Scientist: The target is ADP-ribosyl-(dinitrogen reductase) hydrolase from Pseudomonadota.

Target sequence: MKNLITSQSVLDHIWEKHQLRRVDVEECFLNHFESKYIEDDRTKNKTNPPTYWFISENHQSVRLKVACVFKDGHVYLKTAYPPNEVELSIYNNSK

Starting minibinder: MDEVVRRLEEIAAQVEEGVSEEELYRRALEEVRAAGARSKRERAELRFLIGRVFFLAMRAVSDPEKRRKLKRIARRLARELQ

A model of the two together, with the target as the first chain:
């Protein structure tokens, strides 16, 4: 996926913290069949451009939250990790 | 892929011009089919690009009804690429 940009520092972080690799993130994007993204608009985490997140699965059916930024026709990975129950509820209840 | 994204962005913007949901879908589907995504991987990548285009288009539109139209179109296009 050439439109998905993953810096080495982000890849190192998700590996060190969550044992996730770029391929896990790619699979989450490819399995995300709808245009549903949640804006992370909490004051402490507000970014410009805005950070969006969604919940999907890798090809091993591991459930993952993926956070990203849309810029200049590309998608920049910010982080990925297994979501907690609050994040699942927010995502599942959003339209 | 850059050209199909540009054309889909133009089509999604036509929701503000009073183009019907079905005509918008027809125009978008024509572009999706012309992109020639053959393999499972290519179809999945095109679905990803479609989802991004239509999400950003929905964010640019204030009318909830037009947002719903764009959302339905994106879902239909994604189904065509399964």

All structures and binding effects discussed here are computed, not measured.

What does R59Q/A60K do to the starting binder?

Colleague: Predicted affinity rises sharply, and this variant becomes the reference. On helix 3, Arg59 forms a salt bridge with target Glu39 and a hydrogen bond with target Tyr52; Gln59 instead bonds to the backbone of target Phe70. Position 60 makes no lasting contact either way. The binder also shifts, bringing its Phe48 against target Asn3 and Leu4. Neither substitution can be credited alone.

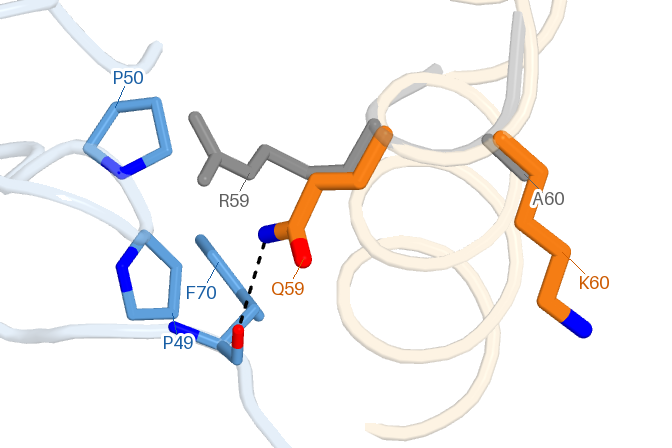
R59Q/A60K in the new pose, with old side chains gray, new ones orange, and target Pro49, Pro50 and Phe70 blue. Here and below, any dashes link polar atoms that lie close in one sampled model; the discussion ignores those that don't recur across predictions.

Scientist: And E45M, on the same helix?

Colleague: It ranks far lower. Both side chains only graze target Met1 and Leu30. Binder Arg41 loses its packing against that leucine, but the contacts hardly explain so large a drop.

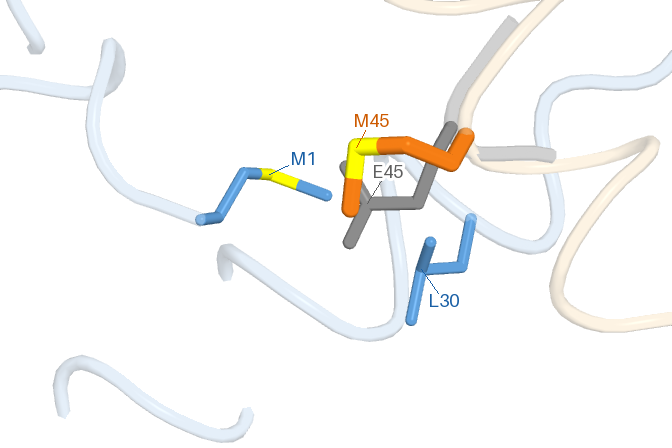
E45M beside target Met1 and Leu30.

Scientist: What about F48L/L56R?

Colleague: This is a much poorer predicted binder, with no reliable placement on the target. In the reference, Phe48 sits among target Met1, Asn3, Leu4, Phe29 and Val75, while Leu56 lies against target Phe70, Lys71 and Gly73. Both patches may be disrupted.

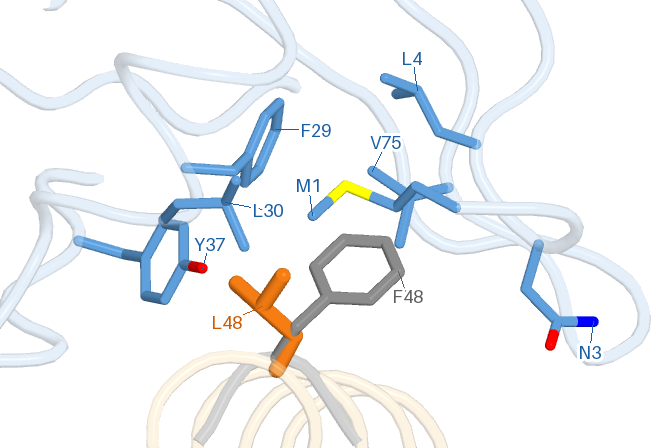
F48L laid onto the reference pose, with target Met1, Asn3, Leu4, Phe29 and Val75.

Scientist: How does R41L/R52Q fare?

Colleague: It comes out far behind in the prediction. Leu41 only brushes target Leu30, where Arg41 rests. Gln52 keeps hydrogen bonds to target Asn3 and Gly73 and meets Phe70, but leaves His74 and Val75. The binder shifts and sheds other packing, which may contribute.

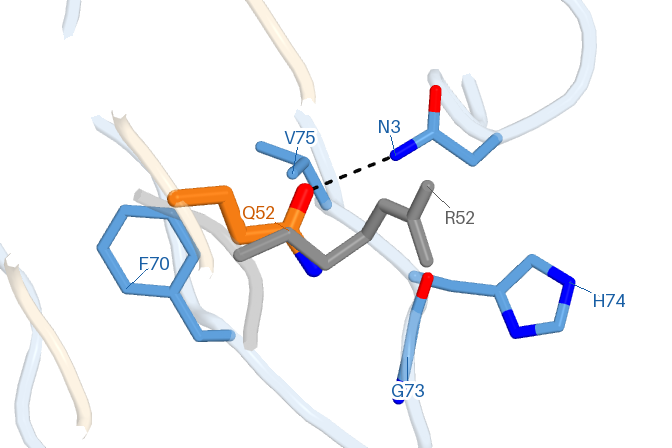
R52Q with target Asn3, Phe70, Gly73, His74 and Val75.

Scientist: And R52N/Q82I?

Colleague: Predicted affinity falls. The shorter Asn52 holds target Gly73, His74 and Val75 but no longer reaches Asn3. At the binder's end, Ile82 still touches target Phe33 but lacks glutamine's hydrogen bond to its backbone. Either loss could matter.

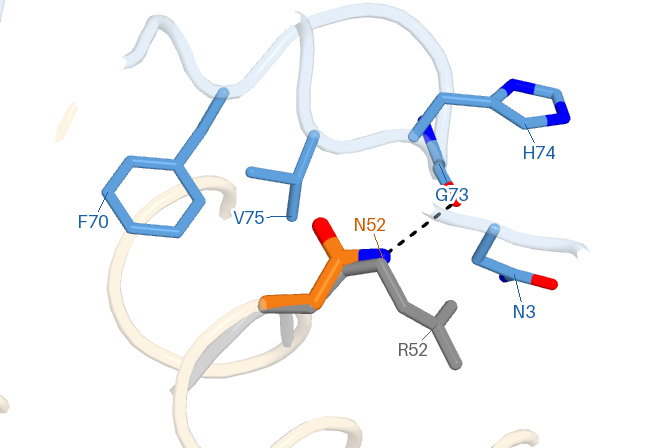
R52N near target Asn3, Gly73, His74 and Val75.

Scientist: What happens with R47F/R52L?

Colleague: The pair is expected to hurt considerably. Phe47 adds target Leu30 and His32 to the existing Phe33 contact. Leu52 touches target Phe70 and Val75 but gives up Asn3, Gly73 and His74. A branched side chain may fit poorly there, though this variant doesn't isolate it.

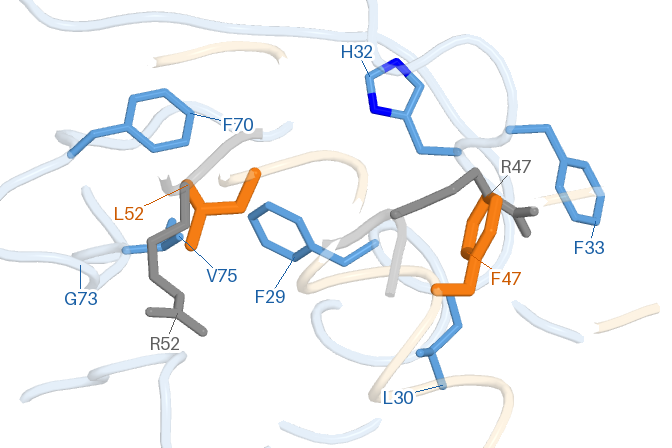
R47F/R52L with target Leu30, His32, Phe33, Phe70 and Val75.

Scientist: What does L56D do?

Colleague: It ranks higher and becomes the reference. Leucine's packing gives way to hydrogen bonds with the backbone of target Asp72 and Gly73. A short carboxylate suits exposed backbone NH groups in a loop, which plausibly explains the gain. Elsewhere, binder Gln59 switches its bond to target Tyr52, and binder Asp2 pairs with target Lys2.

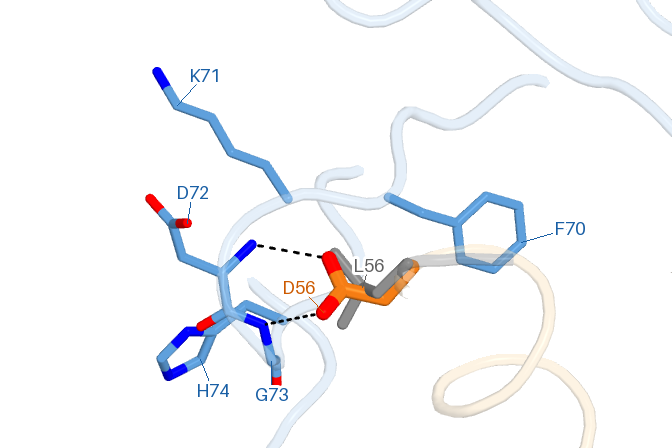
L56D beside the target stretch from Phe70 to His74.

Scientist: And M58R?

Colleague: Predicted affinity falls steeply, and no dependable binding arrangement emerges. Met58, on helix 3, only skims target Tyr52, so lost contact explains little. A charge here might disturb the binder's own packing.

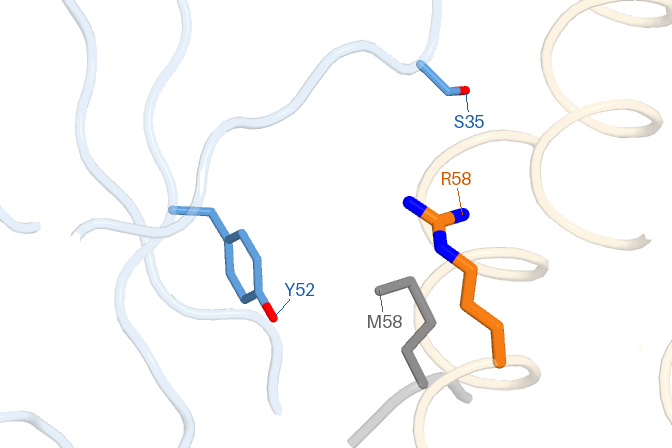
M58R with target Ser35 and Tyr52.

Scientist: How about F48M/D56L?

Colleague: That variant ranks far lower. Met48 keeps most of phenylalanine's partners but loses target Leu4. Leu56 touches target Phe70 in place of aspartate's backbone bonds. This undoes the preceding gain at position 56, and removing the ring may add to the cost.

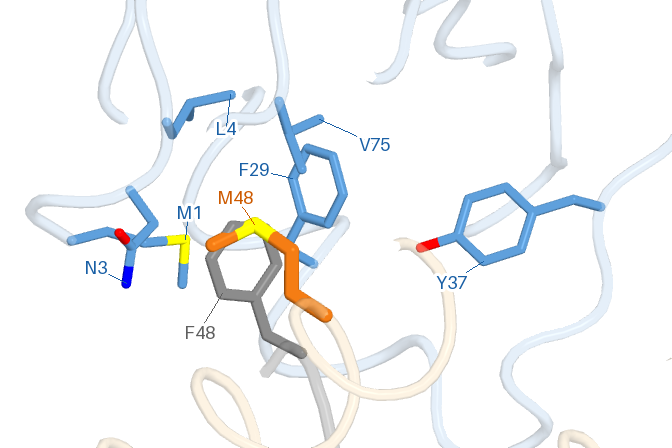
F48M among target Met1, Asn3, Leu4, Phe29 and Val75.

Scientist: What about K71R, on helix 4?

Colleague: The prediction is essentially unchanged, so Lys71 stays. Lysine grazes target Tyr37 and Lys95, while arginine bonds to the latter's backbone. Binder Phe48 meanwhile loses target Asn3 and Leu4, perhaps offsetting that bond.

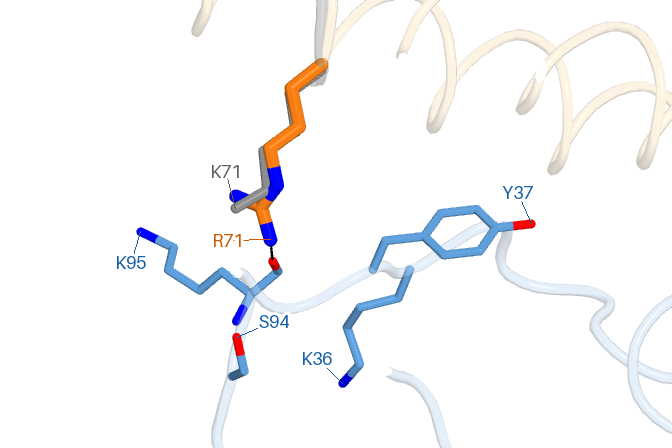
K71R near target Tyr37 and Lys95.

Scientist: And K71V/R75Y?

Colleague: It is a far poorer predicted binder. Val71 makes no consistent contact. Arg75 bonds to the backbones of target Glu34 and Lys95, whereas Tyr75 bonds to that of target Tyr37 and lies against Ser35 and Lys36. The altered bonds or the removal of two positive charges could be responsible.

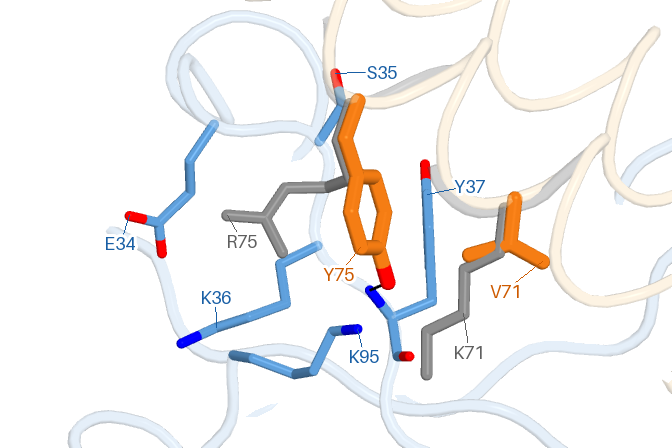
K71V/R75Y with target Glu34 through Tyr37, and Lys95.

Scientist: Back on helix 3, what does A44V do?

Colleague: It is expected to hurt badly. Both residues touch target Leu30, but with valine, binder Arg41 loses that leucine and binder Phe48 loses target Leu4. The extra bulk may hold the helix away from the surface.

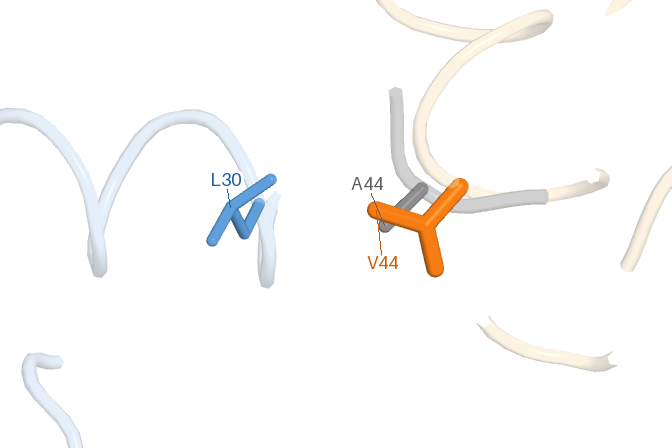
A44V against target Leu30.

Scientist: How does R52M compare?

Colleague: It comes out ahead in the prediction and becomes the reference. Met52 preserves arginine's packing against target Asn3, Gly73, His74 and Val75, though the hydrogen bond to Gly73 goes. Glutamine, asparagine and leucine each cover less of that set, albeit in double substitutions on an earlier reference. Long, flexible reach seems to matter more than charge.

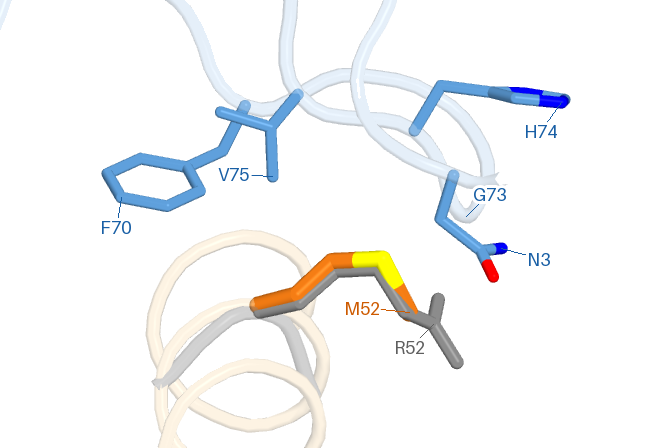
R52M with target Asn3, Gly73, His74 and Val75.

Scientist: And D2Q, on helix 1?

Colleague: It ranks about level, so Asp2 stays. Glutamine loses the salt bridge to target Lys2, suggesting that this pairing contributes little.

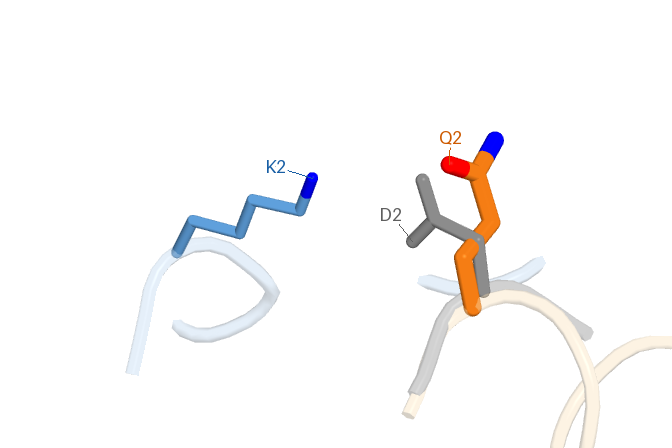
D2Q near target Lys2.

Scientist: What about R47I?

Colleague: Predicted affinity holds steady, and the reference stands. Either residue rests against target Phe33 from helix 3, so the contact probably depends on hydrocarbon surface rather than charge.

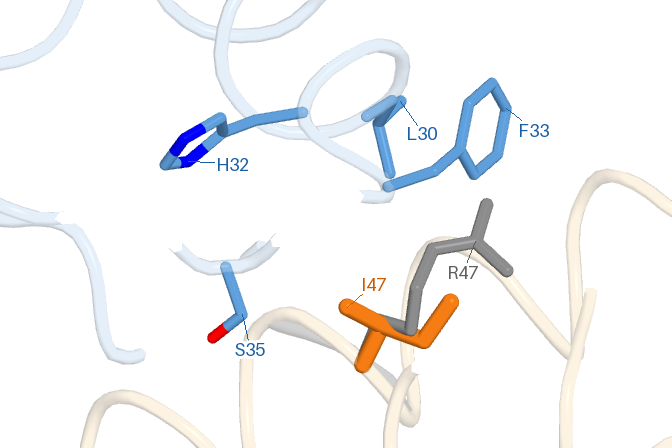
R47I with target Leu30, His32, Phe33 and Ser35.

Scientist: What does F48L do by itself?

Colleague: Predicted affinity falls a long way. Leucine retains target Met1, Phe29 and Val75 but misses Asn3 and Leu4, and binder Asp56 loses its bond to target Asp72. Being hydrophobic is apparently insufficient here; the broad ring seems necessary to fill the site.

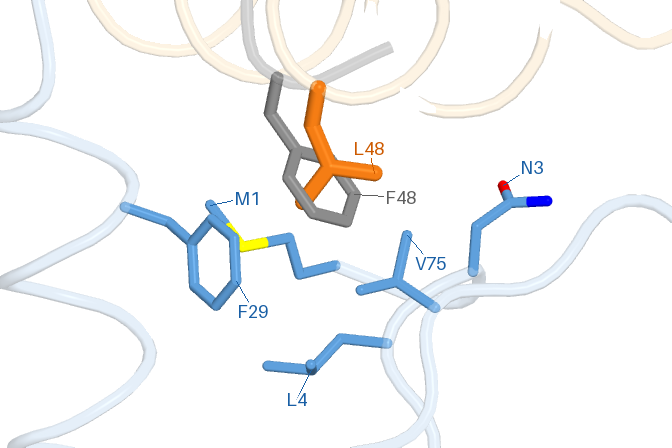
F48L among target Met1, Asn3, Leu4, Phe29 and Val75.

Scientist: And A78S, on helix 4?

Colleague: It is expected neither to help nor to hurt, and isn't kept. Alanine lightly touches target Phe33, Glu34 and Ser35; serine sits against Glu34 and hydrogen-bonds to Ser35. That bond may merely replace one with water.

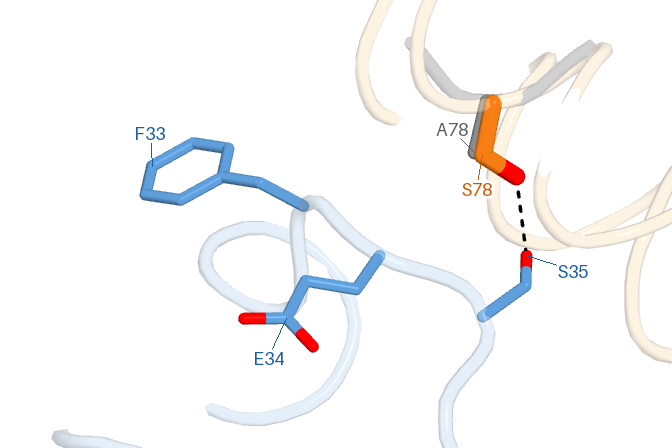
A78S beside target Phe33, Glu34 and Ser35.

Scientist: How does R75Q fare?

Colleague: It ranks about the same, and Arg75 stays. Glutamine drops the backbone bonds to target Glu34 and Lys95, leaving only glancing contacts. Losing those bonds is therefore unlikely to explain the K71V/R75Y result alone.

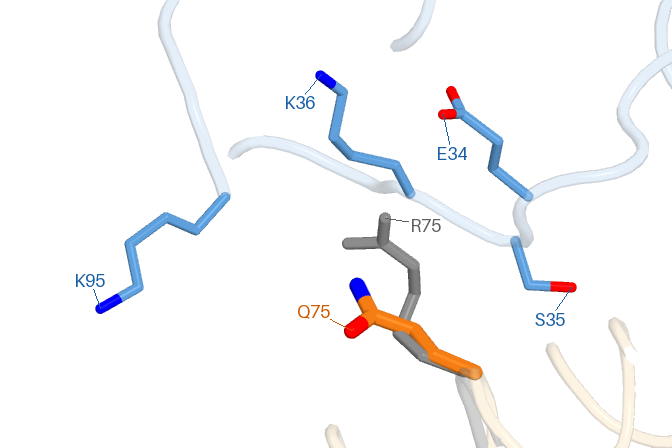
R75Q with target Glu34, Ser35, Lys36 and Lys95.

Scientist: And D2E?

Colleague: It comes out even in the prediction and isn't adopted. Glutamate keeps the charge but only brushes target Lys2, again suggesting that the salt bridge is dispensable.

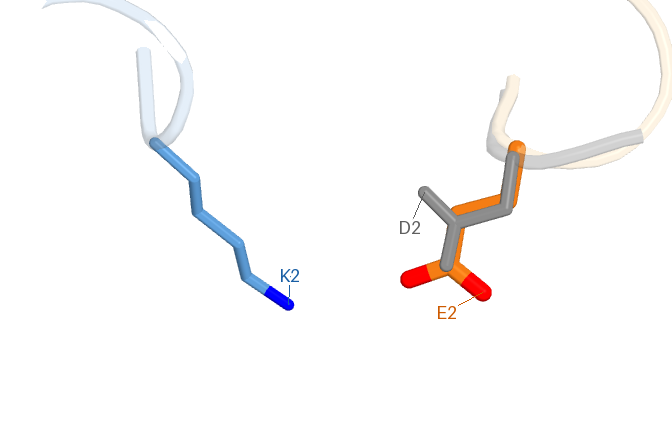
D2E near target Lys2.

Scientist: Which design ranks highest overall?

Colleague: The one carrying R52M/L56D/R59Q/A60K, a far better predicted binder than the start.

Final sequence: MDEVVRRLEEIAAQVEEGVSEEELYRRALEEVRAAGARSKRERAELRFLIGMVFFDAMQKVSDPEKRRKLKRIARRLARELQ

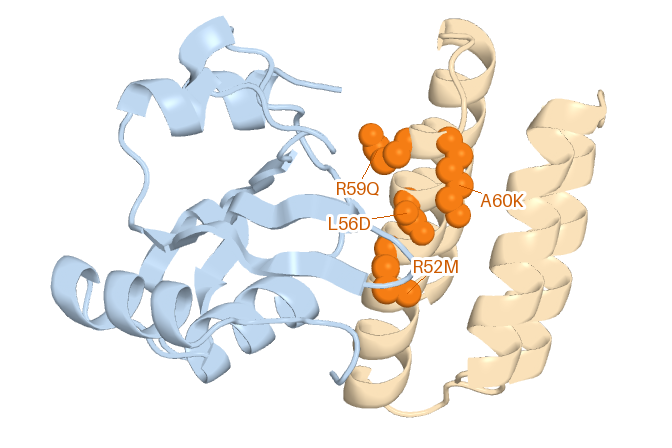
The final complex, with the target pale blue, the binder pale orange and the substituted side chains as orange spheres.

Scientist: So what does this target want from a binder?

Colleague: The predictions favor an interface carried by helix 3. They prefer a small alanine at 44 against target Leu30, phenylalanine at 48 in the largely hydrophobic patch around target Phe29, flexible methionine at 52 spanning target Asn3 and Val75, and aspartate at 56 bonding to the target's loop backbone. Binder Gln59, which bonds to target Tyr52, and Lys60 are favored as a pair. Binder Phe55 lies against target Tyr37, Tyr52 and Phe70, though no variant tests it.

Binder positions 2, 47, 71, 75 and 78 tolerate the single substitutions tried, and adding hydrogen bonds there brings no predicted gain. The predictions argue against extra bulk at 44, removing the ring at 48, methionine at 45, arginine at 58 and the K71V/R75Y pair.